Design review: a nanobody against a non-heme iron oxygenase ferredoxin subunit

The site on this non-heme iron oxygenase ferredoxin subunit is mostly loop, and it mixes very different chemistries. Arginines, acidic side chains and threonines lie among aromatic rings and small hydrophobic groups. A binder has to cover the nonpolar surface while making up for the water it strips from charged and polar groups. All structures here are computed, and each change in binding is a prediction model's assessment of the interface, not a measurement.

Target sequence: MARFIEVARVEDVAPGTATVVQVGAAELALVNVNGTFFAIDNECTHRGGFLGEGEINTDWSDWAIECPLHGSVFDVRTGEVLNPPAPTPVRTYPVEVDGGVVKVSTE

Starting nanobody (VHH, 114 residues): QVQLQESGGGLVQAGGSLRLSCAASGSVSSITGMGWYRQAPGKQREFVAISPPNSINYAGSVKGRFTISRDNAKNTVYLQMNSLEPEDTAVYYCNVPGKRKDYWGQGTQVTVSA

Predicted structure:
């Protein structure tokens, strides 16, 4: 079984928003899409930028996180690039929600 | 273009189990994730589960009861639904995220009687 680490409480990340979380040595973007949480690498694959500081761009989809630096767009469900300039996907990570607590595994 | 075909829906009593399948065809090499949504009468379509390359996510309402799995050689995703409840009654749709729009199957009806 993967090891899950508490990273946030559900009430601390509003639906439609993202935040930056730490899981051990890893820095991830935690994204709340209508009550479902997704975790991806925080660093945009283009030239940095922190996806957890970005905004969900609902003109693309409810799952589209936009990098605040150069506007690359990623699907938080798959890590795929939806809009350049980012050249490669970001990784996705398993998320559990239990008892109002959000946990993520980086294993 | 990706085409999706669901199967496995039906009528089951509360507490029962069903296994849904969804086979993808067409441009299957572009698929990075496969998943399930559902739509109950009078409600908006809602997320159930998705299986991307290196994680699995479930809606909170189905966690522990439903299990998603994939057979990548067959480009097929499954949803094992256990401990079914009347509120699980819905049309279940297979989904593949796409760059411009998602791909959707026709849906398969799941009905759970009390």
């Amino acid at each position: 079984m993967a090891r899950f680490i508490e990273v946030a409480r559900v009430e601390d990340v509003a639906p439609g928003t993202a935040t930056v979380v730490q899981v051990g040595a890893a820095e991830l973007a935690l994204v709340n899409v209508n009550g479902t949480f997704f975790a991806i690498d925080n660093e945009c694959t283009h030239r940095g930028g922190f996806l957890g500081e970005g905004e969900i761009n609902t003109d693309w989809s409810d799952w589209a996180i936009e990098c605040p630096l150069h506007g690359s767009v990623f699907d938080v469900r798959t890590g795929e690039v939806l809009n350049p300039p980012a050249p490669t996907p970001v990784r996705t990570y398993p998320v559990e929600v239990d008892g109002g607590v959000v946990k993520v595994s980086t294993e | 273009q990706v085409q999706l075909q669901e199967s496995g829906g039906g009528l089951v009593q509360a507490g029962g189990s069903l296994r849904l399948s969804c086979a993808a065809s067409g441009s299957v090499s572009s698929i990075t994730g496969m998943g399930w949504y559902r739509q109950a009468p009078g409600k908006q379509r809602e997320f159930v589960a998705i299986s991307p390359p290196n994680s699995i996510n479930y809606a909170g309402s189905v966690k522990g009861r439903f299990t998603i799995s994939r057979d990548n050689a067959k480009n097929t995703v499954y949803l094992q639904m256990n401990s079914l409840e009347p509120e699980d009654t819905a049309v279940y749709y297979c989904n593949v995220p796409g760059k411009r729009k998602d791909y959707w199957g026709q849906g398969t009806q799941v009905t759970v009687s009390a």

Numbering runs sequentially along each chain and follows no antibody scheme. Target residues are labelled as such, and all others belong to the binder.

In the starting model, target R77 forms a salt bridge with D102, hydrogen bonds to Y37 and lies against I50 and P97. In CDR2, N54 and S55 hydrogen bond to target T92. T32 in CDR1 meets target E80. The framework also takes part, with Y37 against target W63 and F47 against target T36 and F38. Each candidate is made from the best design so far and compared with it, and its substitutions are carried forward only where stated.

1. N54V and N57I replace two CDR2 amides with branched hydrocarbons. N54 hydrogen bonds to target T92, while N57 bonds to the backbone of target F37 and rests on target F38. Predicted affinity is far lower, and the model finds no reliable placement for the nanobody. Neither new side chain can hydrogen bond, which is a plausible cause, but their effects cannot be separated.

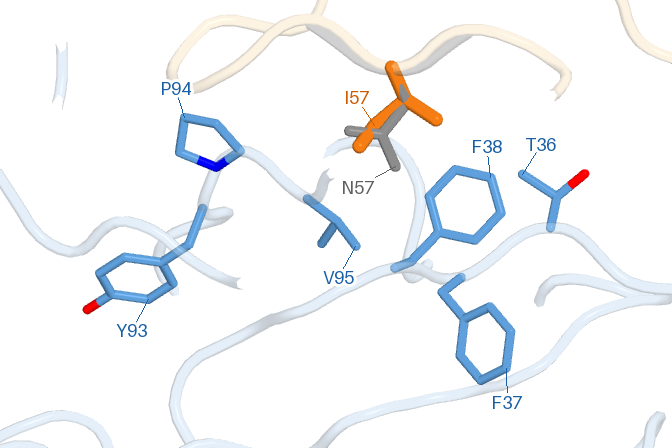
N57I is laid onto the earlier pose near target F37, F38 and V95, with the old side chain in gray, the new one in orange and target residues in blue. Here and below, any dashes link polar atoms that lie close in one sampled model; some don't hold up in repeat predictions, and the text doesn't count them.

2. D102Q neutralizes the CDR3 aspartate that pairs with target R77. By the model, this candidate is much less likely to bind, and its position on the target is uncertain. Glutamine is still polar, but it is longer and uncharged, so the result suggests that the interface depends heavily on the salt bridge.

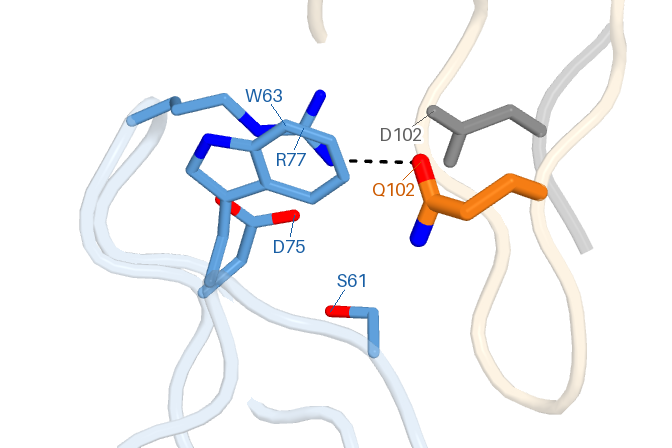
D102Q is shown with target W63, D75 and R77.

3. S55Y is combined with K99L. S55 hydrogen bonds to target T92 and nestles against target T92, Y93 and P94, while K99 in CDR3 only grazes target W60, V81 and L82. The candidate is a far poorer predicted binder, with no dependable contacts to inspect. A tyrosine ring may be too large for the serine's place, although the loss of the lysine could also matter.

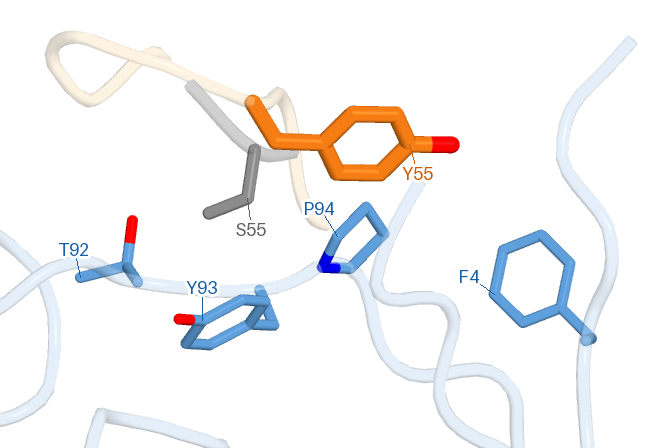
S55Y is shown with target T92, Y93 and P94.

4. S55K and D102N alter the serine bonded to target T92 and the aspartate paired with target R77. Together they are expected to reduce affinity sharply, and the complex is no longer well defined. Asparagine keeps the size of aspartate without its charge, and lysine brings length and a positive charge to a close contact. Either could be responsible.

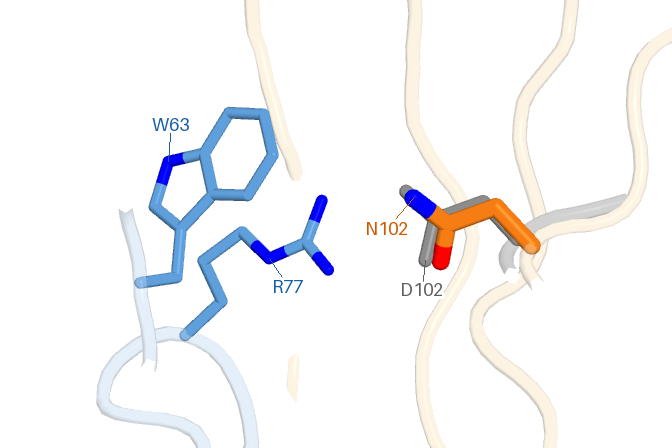
D102N is overlaid on the earlier pose beside target W63 and R77.

5. Y58F removes a hydroxyl from a CDR2 residue with no consistent target contact, and P97L replaces the CDR3 proline lying against target R77 and T78. The pair is predicted to bind much more weakly, without a settled orientation. P97L is the likelier cause, since leucine changes both the contact shape and the freedom of the backbone, but it is not tested alone.

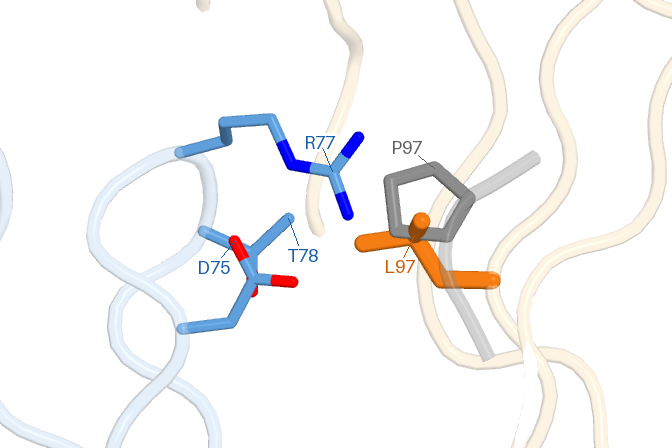
P97L is shown with target D75, R77 and T78.

6. S55N and D102T put other polar residues at the contacts with target T92 and R77, respectively. Predicted affinity falls a long way, and no trustworthy complex emerges. Threonine cannot offer the arginine a counter-charge, which may be explanation enough. The effect of the larger amide at 55 remains unknown.

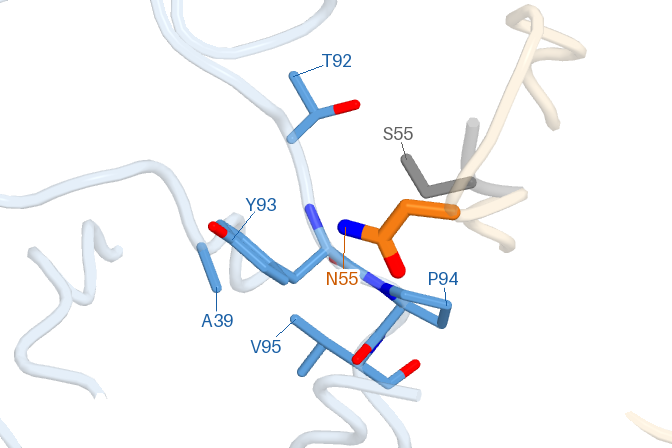
S55N is overlaid on the earlier pose near target T92, Y93 and P94.

7. N54W exchanges the asparagine that hydrogen bonds to target T92 for a large aromatic residue. This is a better predicted binder, and it becomes the best design so far. W54 lies against target R91 and T92. Next to it, S55 gains a hydrogen bond to the backbone of target Y93 and keeps its bond to target T92, though it no longer packs against that residue. The broad indole probably gains more by covering the arginine and threonine than the amide's hydrogen bond provides.

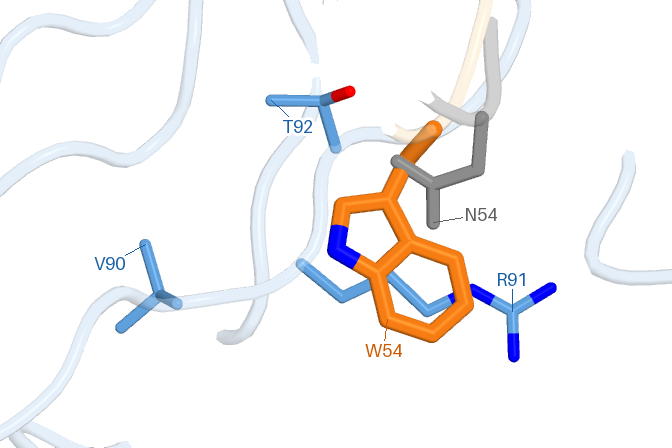
N54W is shown with target V90, R91 and T92.

8. G33T and S55L are made on the W54 design. G33 in CDR1 just brushes target T78, and S55 bonds to target T92 and the backbone of target Y93. The model makes binding much less likely and cannot place the nanobody with confidence. Leucine lacks the serine hydroxyl, and both substitutions add bulk, so lost hydrogen bonding and crowding are both reasonable explanations.

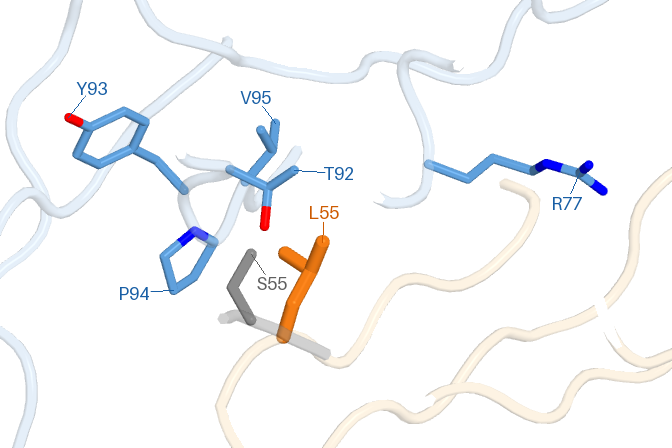
S55L is shown with target R77, T92, Y93 and P94.

9. N95D and P97K introduce opposite charges into CDR3. N95 makes marginal contact with target R77, and P97 sits against target R77 and T78. Much weaker binding is predicted, with no reliable geometry. An acid near the arginine might seem attractive, but any benefit could be outweighed by losing the proline and placing a lysine beside that same positive charge.

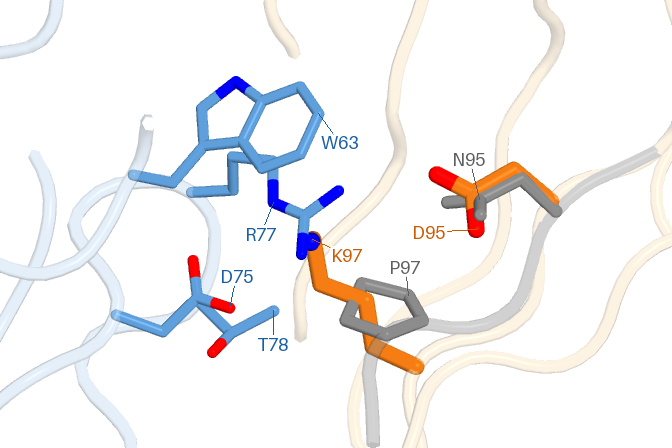
P97K and N95D are overlaid on the earlier pose near target D75, R77 and T78.

10. P97D and G98Y change adjacent CDR3 residues, the proline against target R77 and T78 and a glycine that skims target L82. The candidate has far lower predicted affinity, and its contacts are unresolved. Proline restricts the backbone and glycine permits unusual turns, so replacing either may reshape the loop.

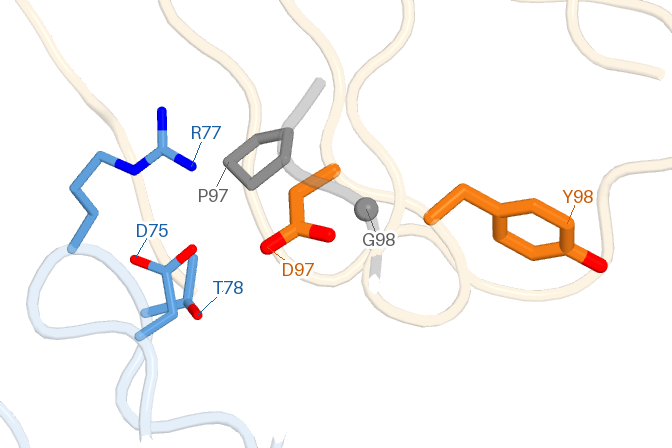
P97D and G98Y are overlaid on the earlier pose near target D75, R77 and T78.

11. G33N adds a side chain where glycine lightly meets target T78, and D102Q again removes the charged partner of target R77. This is a much poorer predicted binder, lacking a clear binding mode. D102Q alone has a similar effect in candidate 2, so little can be concluded about G33N.

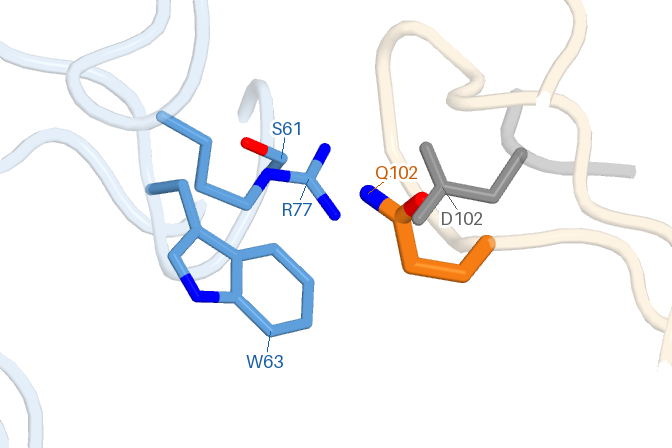
D102Q is shown with target S61, W63 and R77.

12. W54Y puts a smaller aromatic residue where tryptophan covers target R91 and T92. It is expected to reduce affinity, and W54 stays. The tyrosine makes only a glancing contact with target T92 and loses the packing against target R91. This suggests that the reach and area of the indole matter, beyond its being aromatic.

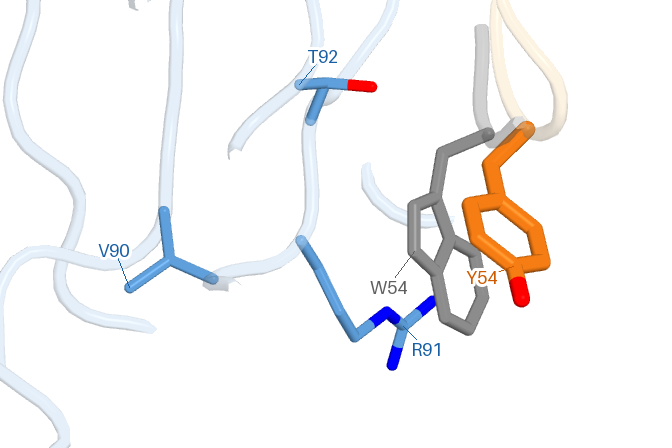
W54Y is shown with target V90, R91 and T92.

13. T32S and K99G shorten two side chains. T32 rests on target E80, and K99 has faint contacts with target W60, V81 and L82. Predicted affinity is essentially unchanged, and neither substitution is kept. S32 still meets target E80, and G99 skims target W60, S61 and L82. R100 now bonds to the backbone of target D59 and leans on target W60. The threonine methyl and lysine side chain seem dispensable, though the new R100 contacts could be masking a loss.

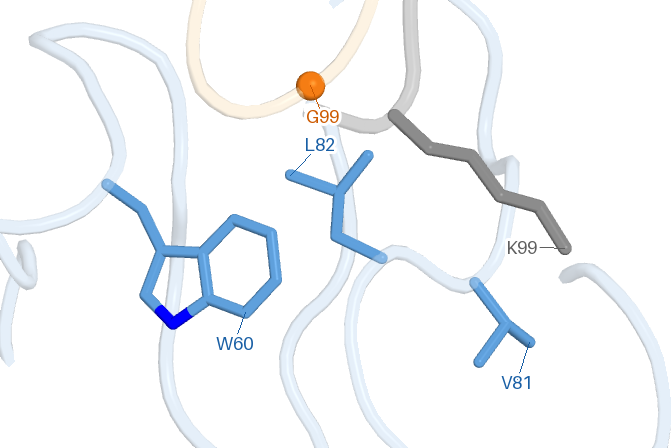
K99G is shown with target W60, V81 and L82.

14. P97D, now on its own, replaces the proline against target R77 and T78. By the model, the candidate is far less likely to bind, and it has no convincing placement. The aspartate is therefore enough to cause a loss like that of candidate 10. Proline's shape or backbone restraint appears more useful here than another negative charge near the arginine.

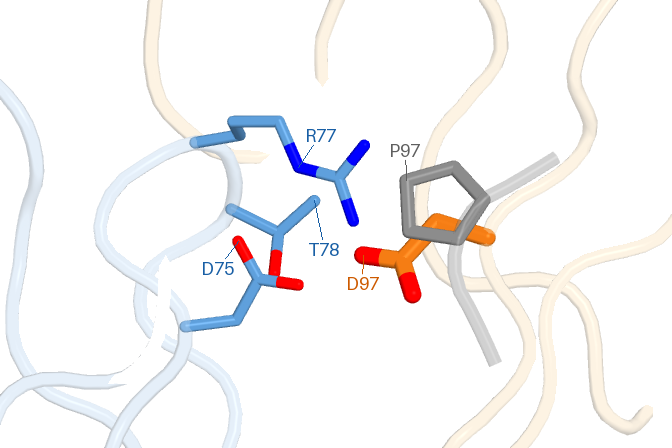
P97D is overlaid on the earlier pose beside target D75, R77 and T78.

15. P53L in CDR2 and N95Y in CDR3 enlarge residues that only just reach target T78 and R77, respectively. A large drop in affinity is predicted, and the bound arrangement is uncertain. Light contact need not mean spare room: tyrosine may crowd the residues around the arginine, though the leucine could contribute as well.

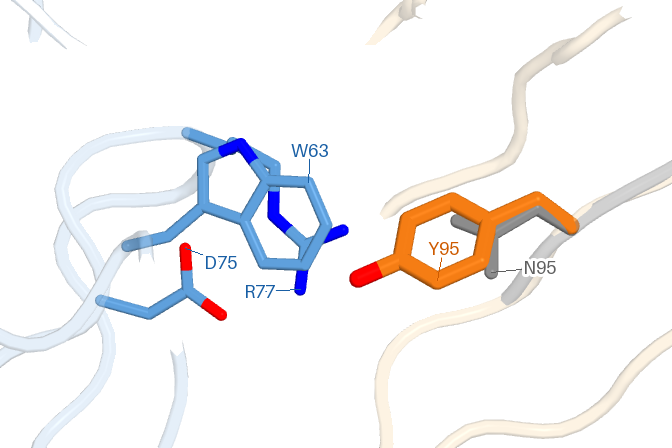
N95Y is overlaid on the earlier pose near target W63, D75 and R77.

16. P53E changes the proline at the edge of target T78, and D102W replaces the aspartate bridging to target R77. The pair is predicted to bind far more weakly, with no well-defined interface. Tryptophan removes the salt bridge and adds considerable bulk, and an acid at 53 apparently cannot compensate.

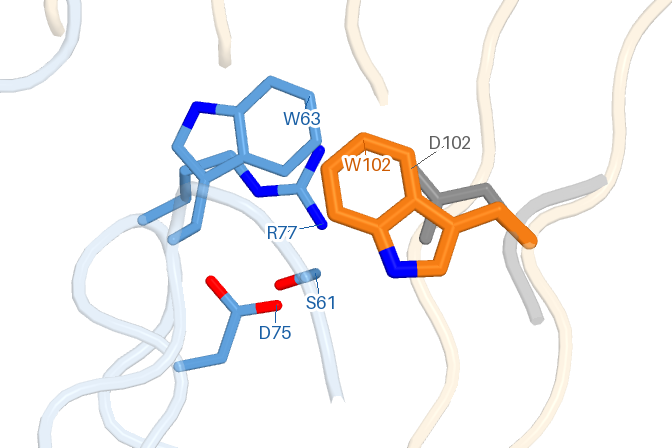
D102W is overlaid on the earlier pose near target W63, D75 and R77.

17. P53W and P97G remove two prolines, the first in slight contact with target T78 and the second seated on target R77 and T78. Predicted affinity is much lower, and the model settles on no dependable pose. Glycine gives up both packing and rigidity, in keeping with the other losses at 97, but the share due to W53 is unknown.

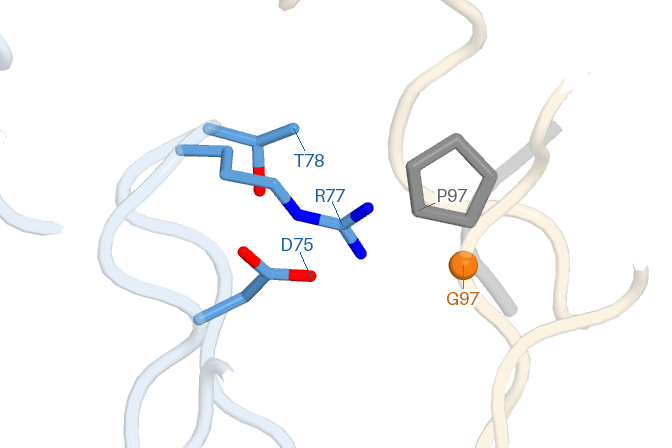
P97G is shown with target D75, R77 and T78.

18. P52N replaces a CDR2 proline resting on target T78, and R100L replaces a CDR3 arginine with no persistent target contact. The candidate is predicted to bind more tightly, and both substitutions join W54 in the best design so far. N52 hydrogen bonds to the backbone of target R77 and to target T92, while L100 has no regular partner. T32 gains packing against target T78 and a hydrogen bond to target E80, and S55 loses its bond to the backbone of target Y93. The amide linking two target segments is the likeliest source of the gain, although P52N is not isolated.

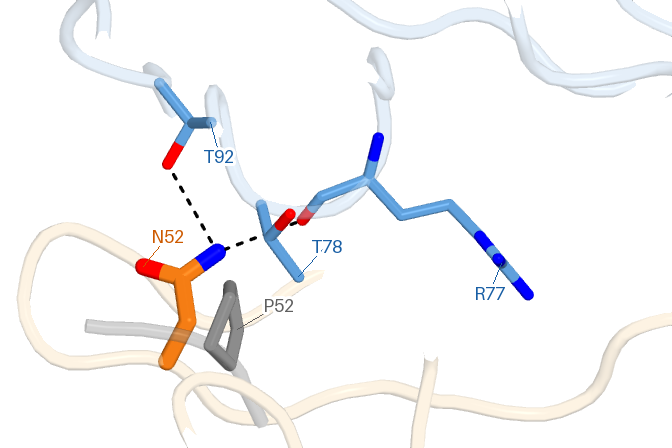
P52N is shown with target R77, T78 and T92.

19. T32A is paired with P53N. T32 now lies against target T78 and E80 and hydrogen bonds to the latter, while P53 no longer contacts the target consistently. Predicted affinity is higher, and both substitutions are kept. A32 retains the packing without the hydrogen bond, N53 makes no lasting contact, and N57 gains a bond to the backbone of target V95. The contacts at 32 and 53 do not explain the gain, which may come from a small adjustment of CDR2.

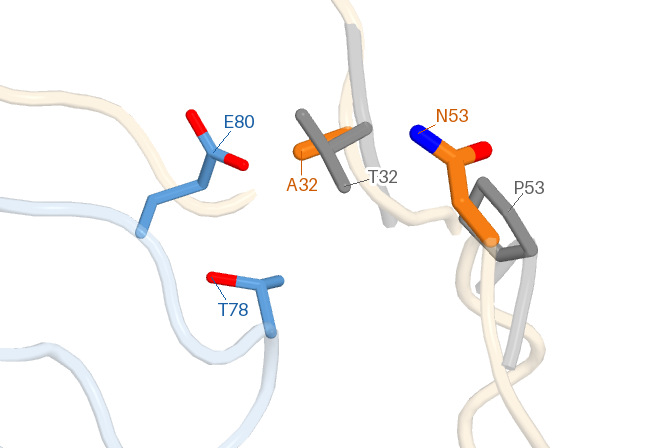
T32A and P53N are shown with target T78 and E80.

Candidate 19 is the best design overall. It carries T32A, P52N, P53N, N54W and R100L, is a far better predicted binder than the starting nanobody, and has a confidently modelled interface.

Final sequence: QVQLQESGGGLVQAGGSLRLSCAASGSVSSIAGMGWYRQAPGKQREFVAISNNWSINYAGSVKGRFTISRDNAKNTVYLQMNSLEPEDTAVYYCNVPGKLKDYWGQGTQVTVSA

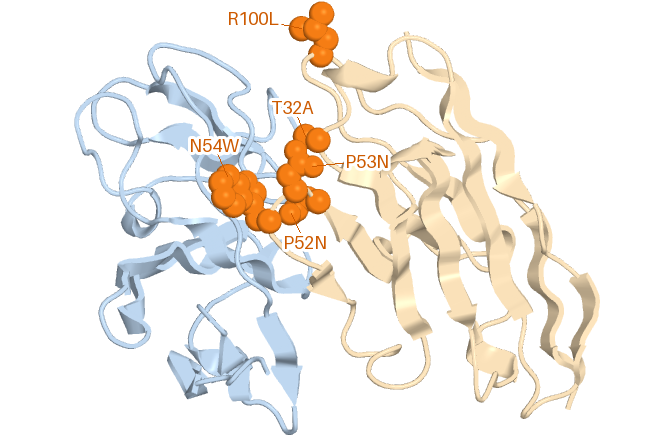
The whole final complex has the target in pale blue and the binder in pale orange, with side chains that differ from the start as orange spheres.

The predictions favor a binder that surrounds target R77. Aspartate at 102 supplies the counter-charge, despite lying near the like charge of target D75, and proline at 97 fits against target R77 and T78. Every candidate that replaces either is a much poorer predicted binder, and single substitutions support the importance of both. Y37 and I50 complete this group, and F47 covers target T36 and F38, though these three are never varied.

In CDR2, the predictions favor compact polar side chains beside one broad aromatic ring. Asparagine at 52 links the backbone of target R77 to target T92, serine at 55 bonds to target T92 while fitting against target Y93 and P94, and asparagine at 57 reaches the backbone of target V95. The evidence for these three comes from paired substitutions. Position 54 is tested directly, and tryptophan against target R91 and T92 is preferred to asparagine or tyrosine. Elsewhere, a small residue suffices at 32, and positions 53, 99 and 100 each tolerate at least one replacement.

By the model, the main things to avoid are removing the charge at 102 and replacing the proline at 97, even with an acid. Larger side chains at 33 or 55, changes at 95 or 98 and a hydrophobic residue at 57 also call for caution, as they appear only in pairs with much lower predicted affinity.